# A minibinder against 16S rRNA aminocarboxypropyltransferase

The starting design is a 72-residue minibinder that lays a loop and its second helix against 16S rRNA aminocarboxypropyltransferase.

Target sequence: MADSITYDVPLHIIHLDQDDPKKCTARKLARRGLAILHENMRRPPRRGFLLDPASGVILGPDDLPLIERGQALVALDCSWKQLDSSLEGVKSRSPRLQGRTLPLVLAANPVSWGKPGRLSTVEALATCLMLLSREEQARRILSPFAWGEQFLTLNAEPLAAYAAATDRAELVEIQWEFFDKP

Starting binder: MIERLVALIIKFFKRFNVGNPSYFKRRIMREKYAEVLRQQVKDFASSEEEVRLVDALSDEEFLELIQRLRKR

Predicted complex (target, then binder):
Amino acid sequence: MADSITYDVPLHIIHLDQDDPKKCTARKLARRGLAILHENMRRPPRRGFLLDPASGVILGPDDLPLIERGQALVALDCSWKQLDSSLEGVKSRSPRLQGRTLPLVLAANPVSWGKPGRLSTVEALATCLMLLSREEQARRILSPFAWGEQFLTLNAEPLAAYAAATDRAELVEIQWEFFDKP
Amino acid sequence: MIERLVALIIKFFKRFNVGNPSYFKRRIMREKYAEVLRQQVKDFASSEEEVRLVDALSDEEFLELIQRLRKR
Repeated sequence: MADSITYDVPLHIIHLDQDDPKKCTARKLARRGLAILHENMRRPPRRGFLLDPASGVILGPDDLPLIERGQALVALDCSWKQLDSSLEGVKSRSPRLQGRTLPLVLAANPVSWGKPGRLSTVEALATCLMLLSREEQARRILSPFAWGEQFLTLNAEPLAAYAAATDRAELVEIQWEFFDKP
Repeated sequence: MIERLVALIIKFFKRFNVGNPSYFKRRIMREKYAEVLRQQVKDFASSEEEVRLVDALSDEEFLELIQRLRKR
């Protein structure tokens, strides 16, 4: 009975670009109650996983125990040029956040369609949720976007394989079944 | 007929940005990419003749054309 109950993962988006609210997917999610929007870096979650392309630790099923204890997923929604400094700011405010890099999938958003690793914030969070056996929540956060189902269709095979990985080392190697190794 | 197909794809790329299919050589990803993108190009097409031209290509012929005509 208890094993069949899956609670939502707390999703936090730190949105630092105040100048373009029309393009902000984070506000769309927050208005629908699908994520918690932070307009600044003052109070990031104290514990959880911060999406960080430079972290060197791949997100995967090994993270599930902490997710099941209620730890959050945290994404930065800022310009590419501001990303490094903003990541450092969040880490200094919440040093117990654990950095995580995502495995390769293809973007389906119209700006970056078909590009490996060029994910919108909602695609990045949905990837995390798929890797952590939260498929229903992933579909819910993608549902406000016309391309959201396409993201899951395009990436169905790699996402399923990543979610089945037994450890991080295996997950890293699974990527090369779908994408060329750098 | 090739000229009409090329014109369709160029017109498509004026509206849509797509990744470079040469970034991934694995057959399963190339087939899925081709399947999804081919449908997008067909949905964009304005005539049944254009749809038939897209459908006549193999997946690899289609991806080669996409790669040649896309912007970096």

Residues numbered above 100 belong to the target, and all others to the binder. The binder's loop runs from Trp113 to the acidic stretch around Asp180. Its helix sets Met29 among nonpolar target side chains, pairs Lys32 with Glu157, and returns to Trp113 with Tyr33, Val36 and Leu37.

All structures and changes in binding described here are computed, and none has been confirmed by measurement. Each candidate is made from the running best, initially the starting design, and compared with it.

## The surface around Phe178 and Glu157

The first candidate carries Met29Phe, at a methionine that rests against Leu106, Pro158, Phe178 and Phe179. Predicted binding after this substitution is weaker. The complex cannot be modelled reliably, so no contacts explain the loss, though a rigid ring may fit these surroundings less easily than a flexible chain.

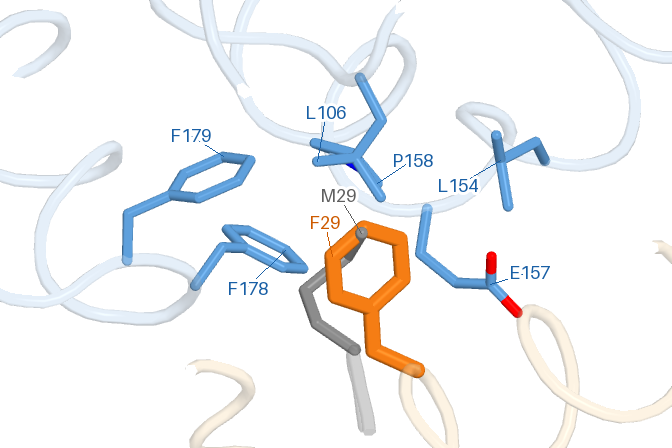
Binder substitution Met29Phe near target Leu106, Pro158, Phe178 and Phe179, with the old side chain gray, the new one orange and target residues blue. Throughout, dashed lines are the polar contacts of just the one model drawn; a bond that most other predictions lack is treated as absent in the text.

Lys25Glu, Ile28Tyr and Met29Glu come together. Lys25 forms a salt bridge with Asp180, Ile28 touches Glu157 and Phe178, and Met29 occupies the nonpolar patch. In this binder, the combination sharply reduces predicted binding. No dependable placement emerges. Acid facing acid and a charge among nonpolar groups are both plausible costs, but neither is tested alone.

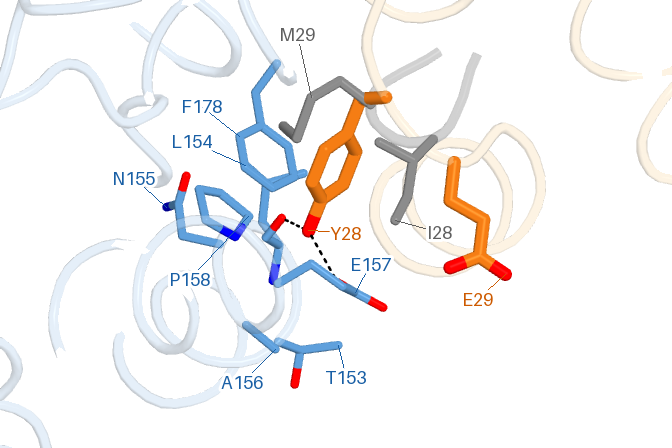
Ile28Tyr and Met29Glu near target Glu157, Pro158 and Phe178.

Lys32Gln replaces the lysine that lies against Leu154 and pairs with Glu157. On this prediction, it would make binding much weaker. The binder's position becomes uncertain. Glutamine cannot form a salt bridge, and the starting design may depend on this one.

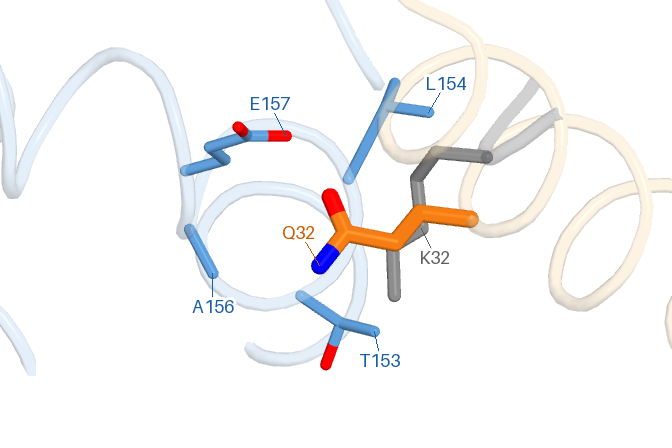
Lys32Gln beside target Leu154 and Glu157.

Arg26Asp, Met29Phe and Lys32Asn follow. Arg26 hydrogen-bonds to the Trp176 backbone and touches Glu177 and Phe178, while Met29 and Lys32 hold the nonpolar patch and Glu157 respectively. Modelled binding after these substitutions is weaker. Again there is no trustworthy structure; removing positive charge beside an acidic surface is one possible cause. The starting design remains the running best.

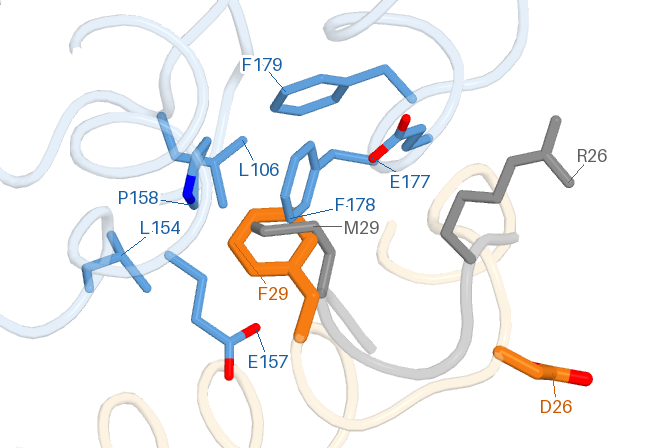
Met29Phe and Arg26Asp near target Glu157, Glu177, Phe178 and Phe179.

## The edge of Trp113

Gln40Val changes a helix residue that hydrogen-bonds to Gln150. In this binder, the substitution boosts predicted binding, and the candidate becomes the running best. Val40 touches both Gln150 and Trp113. In the loop, Phe16 now meets Pro110, while Asn17 bonds to the Pro110 backbone and touches Val111. A compact nonpolar group beside the tryptophan may help the whole loop settle.

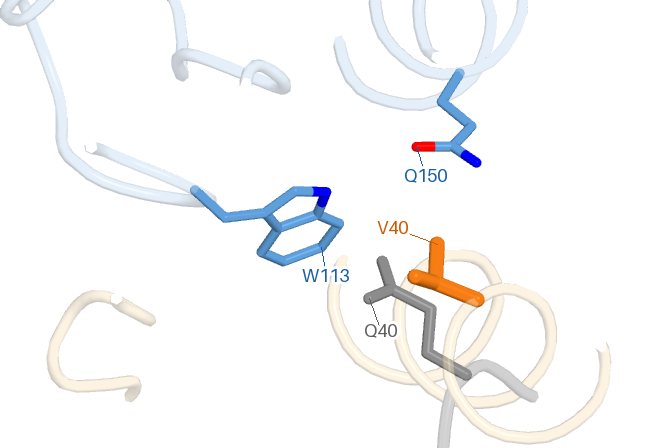
Gln40Val beside target Trp113 and Gln150.

## Polar contacts at Lys115 and Glu157

The next candidate combines Asn17Asp, Ile28Ser and Lys32Gln. Asn17 hydrogen-bonds to Lys115 and the backbone of Pro110, Val111 and Trp113. Ile28 touches Glu157 and Phe178, and Lys32 lies along Thr153 and Leu154 while pairing with Glu157. On this prediction, the set would make binding hardly different, and it is not kept.

Asp17 forms a salt bridge with Lys115 but loses the Val111 hydrogen bond. Gln32 keeps only the contacts with Thr153 and Leu154, and Ser28 hydrogen-bonds to Glu157. Gains and losses may cancel. The cost of Lys32Gln appears to depend on its surroundings.

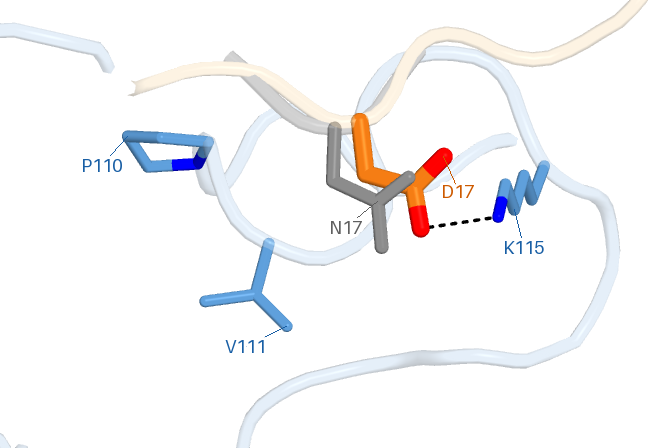
Asn17Asp near target Pro110, Val111 and Lys115.

Ile28Ser is then tried alone, replacing the isoleucine against Glu157 and Phe178. Predicted binding after Ile28Ser is stronger, and it joins Val40 in the running best. The serine hydrogen-bonds to Glu157, which gives up its salt bridge with Lys32. Tyr23 gains a backbone bond with Asp180, and Lys25 bonds to the backbone of Trp176 and Phe178. A small hydroxyl side chain probably suits the carboxylate and lets the loop draw closer.

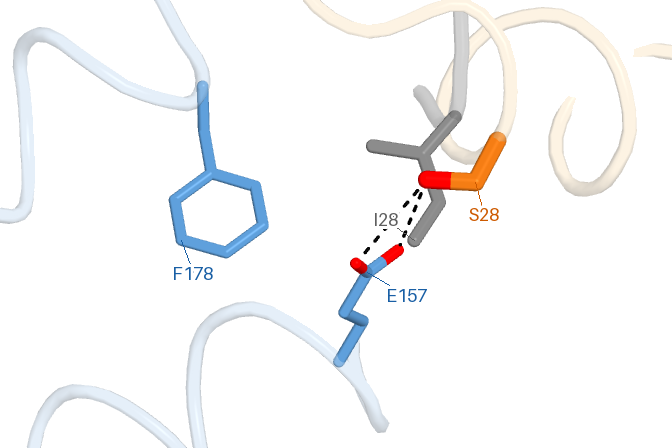
Ile28Ser beside target Glu157 and Phe178.

## Along Trp113 and Leu154

Phe16Tyr adds a hydroxyl to the ring that touches Pro110 and Trp113. In this binder, it does not appreciably alter predicted binding and is set aside. Tyrosine keeps both contacts, although Val40 slips from Trp113. The hydroxyl finds no partner, suggesting that the ring does the work.

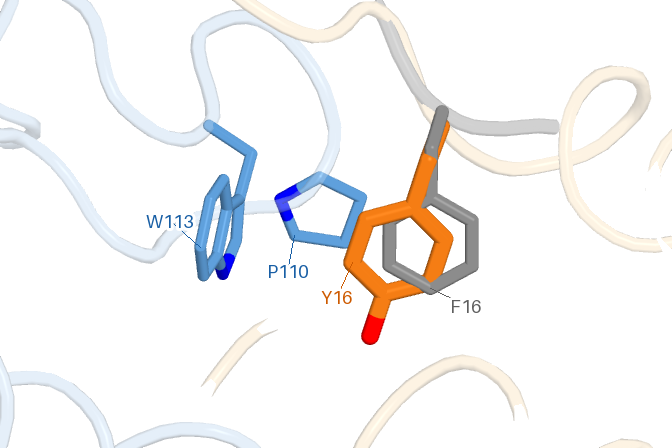
Phe16Tyr against target Pro110 and Trp113.

Ser28Tyr, Val36Leu and Leu37Ile change the helix together. Ser28 bonds to Glu157, Val36 touches Trp113, Gln150, Thr153 and Leu154, and Leu37 leans on Trp113. On this prediction, the substitutions would make binding far weaker. The complex has no reliable model. Tyrosine may crowd the space the serine occupies, but its share of the loss is unknown.

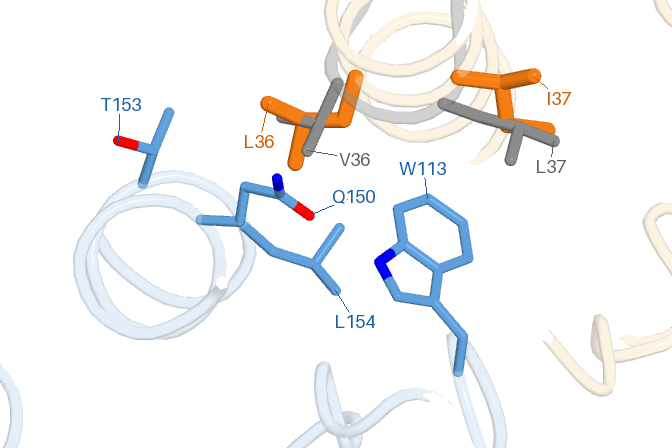
Val36Leu and Leu37Ile near target Trp113, Gln150, Thr153 and Leu154.

Lys32Leu replaces a lysine that now touches only Thr153 and Leu154. Computed binding after Lys32Leu is weaker, so lysine stays. Leucine keeps these contacts, Tyr33 reaches Leu154, and Val40 leaves Gln150, none of which clearly explains the result. Positive charge near Glu157 may help even without a direct salt bridge.

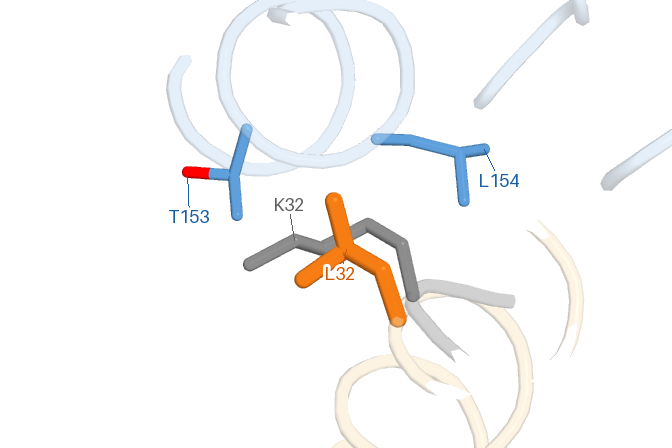
Lys32Leu against target Thr153 and Leu154.

## Between Leu106 and Pro116

Tyr23Ala, Phe24Val and Met29Phe arrive together. Tyr23 touches Pro116 and makes a backbone bond with Asp180, Phe24 meets Leu106 and Phe179, and Met29 still sits in the nonpolar patch. In this binder, the combination boosts predicted binding, and all three substitutions enter the running best.

Ala23 retains only Pro116, and Val24 only Leu106. Phe29 keeps the methionine's partners and adds a backbone hydrogen bond to Glu157. Tyr33 gains Leu106, Gly114 and Leu154, while Val40 loses Gln150. Since Met29Phe alone fares worse in the starting design, the smaller residue at 24 may be making room for the ring, though no substitution can be credited separately.

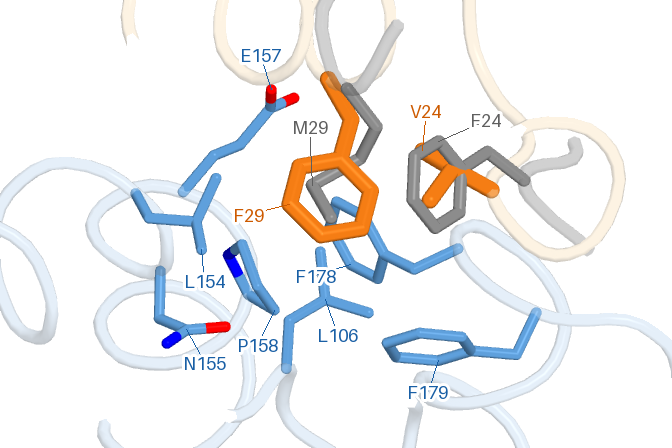
Met29Phe and Phe24Val near target Leu106, Pro158, Phe178 and Phe179.

Ala23Phe restores a ring where alanine touches Pro116. On this prediction, it would make binding essentially no different, and alanine stays. Phenylalanine reaches only the same proline, so side-chain size seems to matter little here.

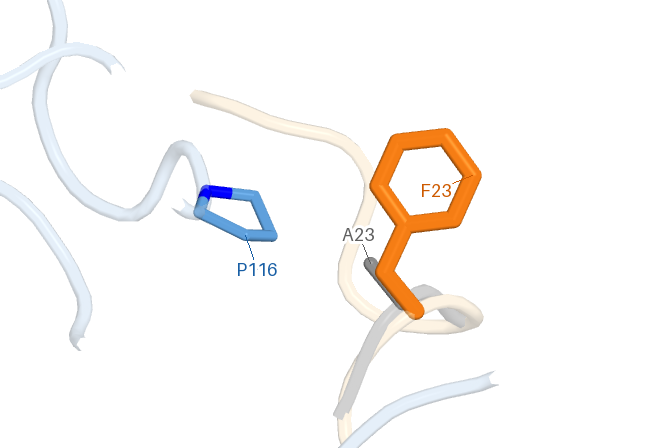
Ala23Phe beside target Pro116.

## The Val111 loop and the acidic rim

Asn17Val removes the amide that hydrogen-bonds to Lys115 and the Val111 backbone. Predicted binding after Asn17Val is about the same, and asparagine is retained. Valine loses those bonds but still touches Val111 and keeps the backbone bonds with Pro110 and Trp113. Aspartate keeps these too, suggesting that the main chain matters most at this position.

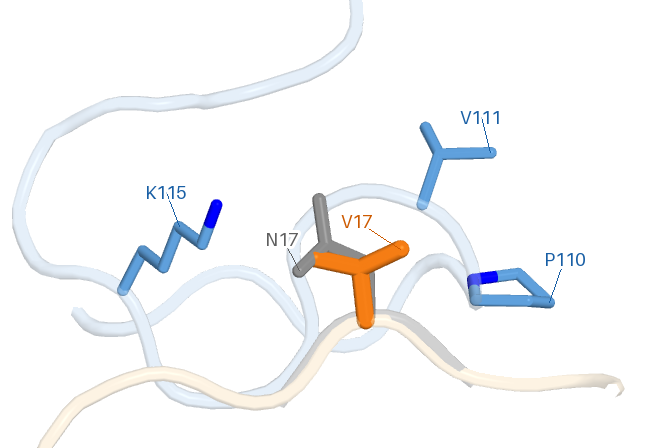
Asn17Val near target Pro110, Val111 and Lys115.

Arg26Lys changes an arginine that now forms salt bridges with Glu157 and Glu177 and touches Phe178. In this binder, it leaves predicted binding much as it is and is not adopted. Lysine keeps the Glu157 bridge and the Phe178 contact, and meets Glu177 through a backbone bond instead. Either positive side chain appears to serve.

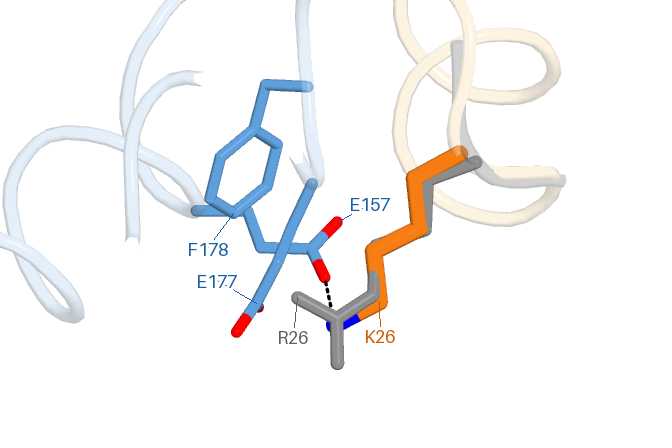
Arg26Lys among target Glu157, Glu177 and Phe178.

## The face of Trp113

Leu37Tyr replaces a leucine resting on Trp113. On this prediction, it would make binding weaker, so leucine remains. Tyrosine still touches the tryptophan, as Val18 now does, and Tyr33 bonds to the Gly114 backbone. However, Phe16 loses Pro110 and Trp113, and Asn17 loses its backbone bond with Pro110. The larger ring probably displaces this end of the binder's loop.

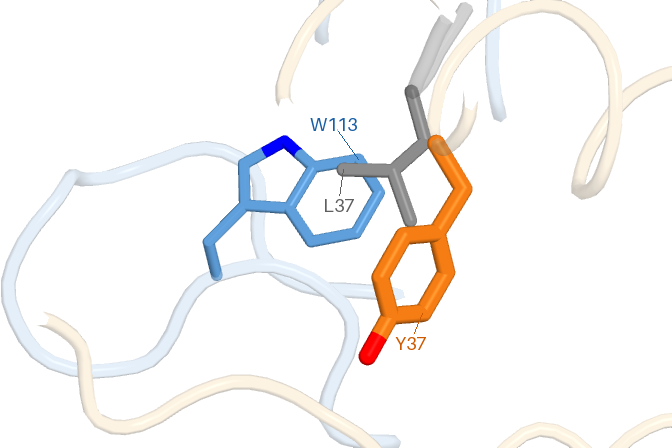
Leu37Tyr against target Trp113.

## From Asp180 to Leu154

Lys25Arg changes the lysine that pairs with Asp180, lies along Phe178 and Phe179, and makes a backbone bond with Phe178. Modelled binding after Lys25Arg is about the same, and lysine is kept. Arginine preserves the salt bridge, the backbone bond and the aromatic contacts, as might be expected of another long, positive side chain.

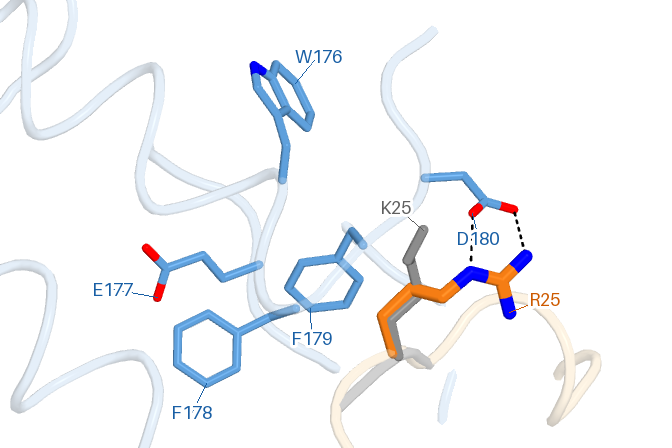
Lys25Arg near target Phe178, Phe179 and Asp180.

Phe29Leu removes the ring set among Leu106, Pro158, Phe178 and Phe179, at a position whose backbone bonds to Glu157. In this binder, it does not noticeably alter predicted binding, and phenylalanine stays. Leucine reaches the same nonpolar partners without the hydrogen bond. The patch seems to need hydrophobic bulk more than an aromatic ring.

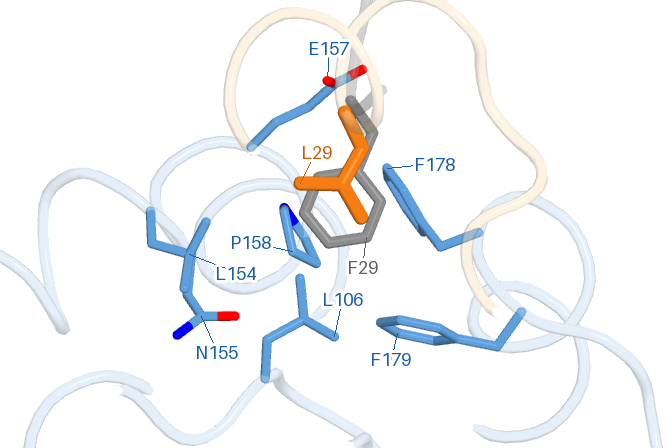
Phe29Leu among target Leu106, Pro158, Phe178 and Phe179.

Val36Leu enlarges the residue touching Trp113, Gln150 and Leu154. On this prediction, it would make binding scarcely different, and it is not carried forward. Leucine trades Gln150 for Thr153 and keeps the other partners. This tolerance suggests that the earlier predicted loss with Ser28Tyr, Val36Leu and Leu37Ile involves one or both of the other substitutions.

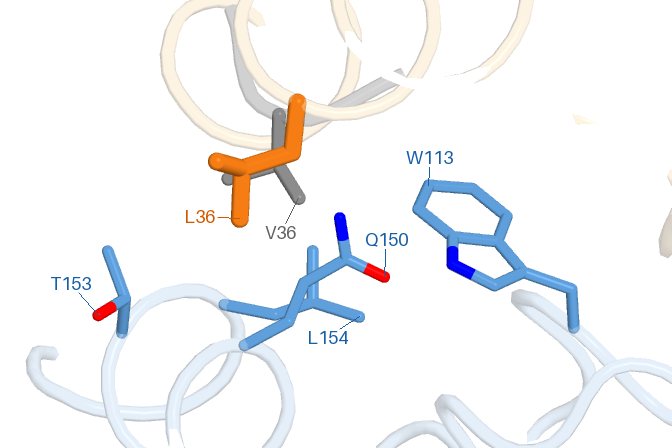
Val36Leu near target Trp113, Gln150, Thr153 and Leu154.

## The complete interface

The best design overall carries Tyr23Ala, Phe24Val, Ile28Ser, Met29Phe and Gln40Val. It is predicted to bind far better than the starting design, with a confidently modelled interface.

Final binder: MIERLVALIIKFFKRFNVGNPSAVKRRSFREKYAEVLRQVVKDFASSEEEVRLVDALSDEEFLELIQRLRKR

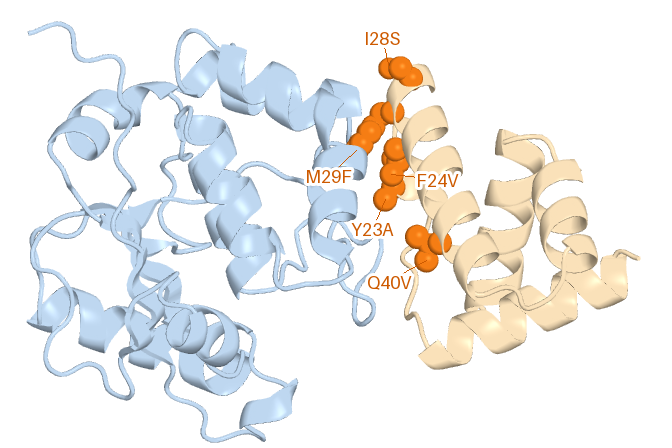
The whole final complex, with the target pale blue, the binder pale orange and side chains that differ from the start as orange spheres.

The predictions favor a binder that covers two nonpolar areas of the target. Around Trp113 they favor an aromatic ring at 16, Tyr33, valine or leucine at 36, and leucine at 37, with the backbone of Asn17 and Gly19 bonded to the target's loop. Valine is preferred to glutamine at 40, although it makes no direct contact in the final model. The patch of Leu106, Pro158, Phe178 and Phe179 takes phenylalanine or leucine at 29 when valine occupies 24.

Along the acidic rim, the predictions favor lysine or arginine at 25 and 26, a small serine at 28 to bond with Glu157, and lysine at 32. Side chains at 17 and 23 can vary. They disfavor tyrosine at 37 and the lone replacement of Lys32 with glutamine or leucine. Acidic residues at 25, 26 or 29 and tyrosine at 28 also look best avoided, though that evidence comes only from combined substitutions.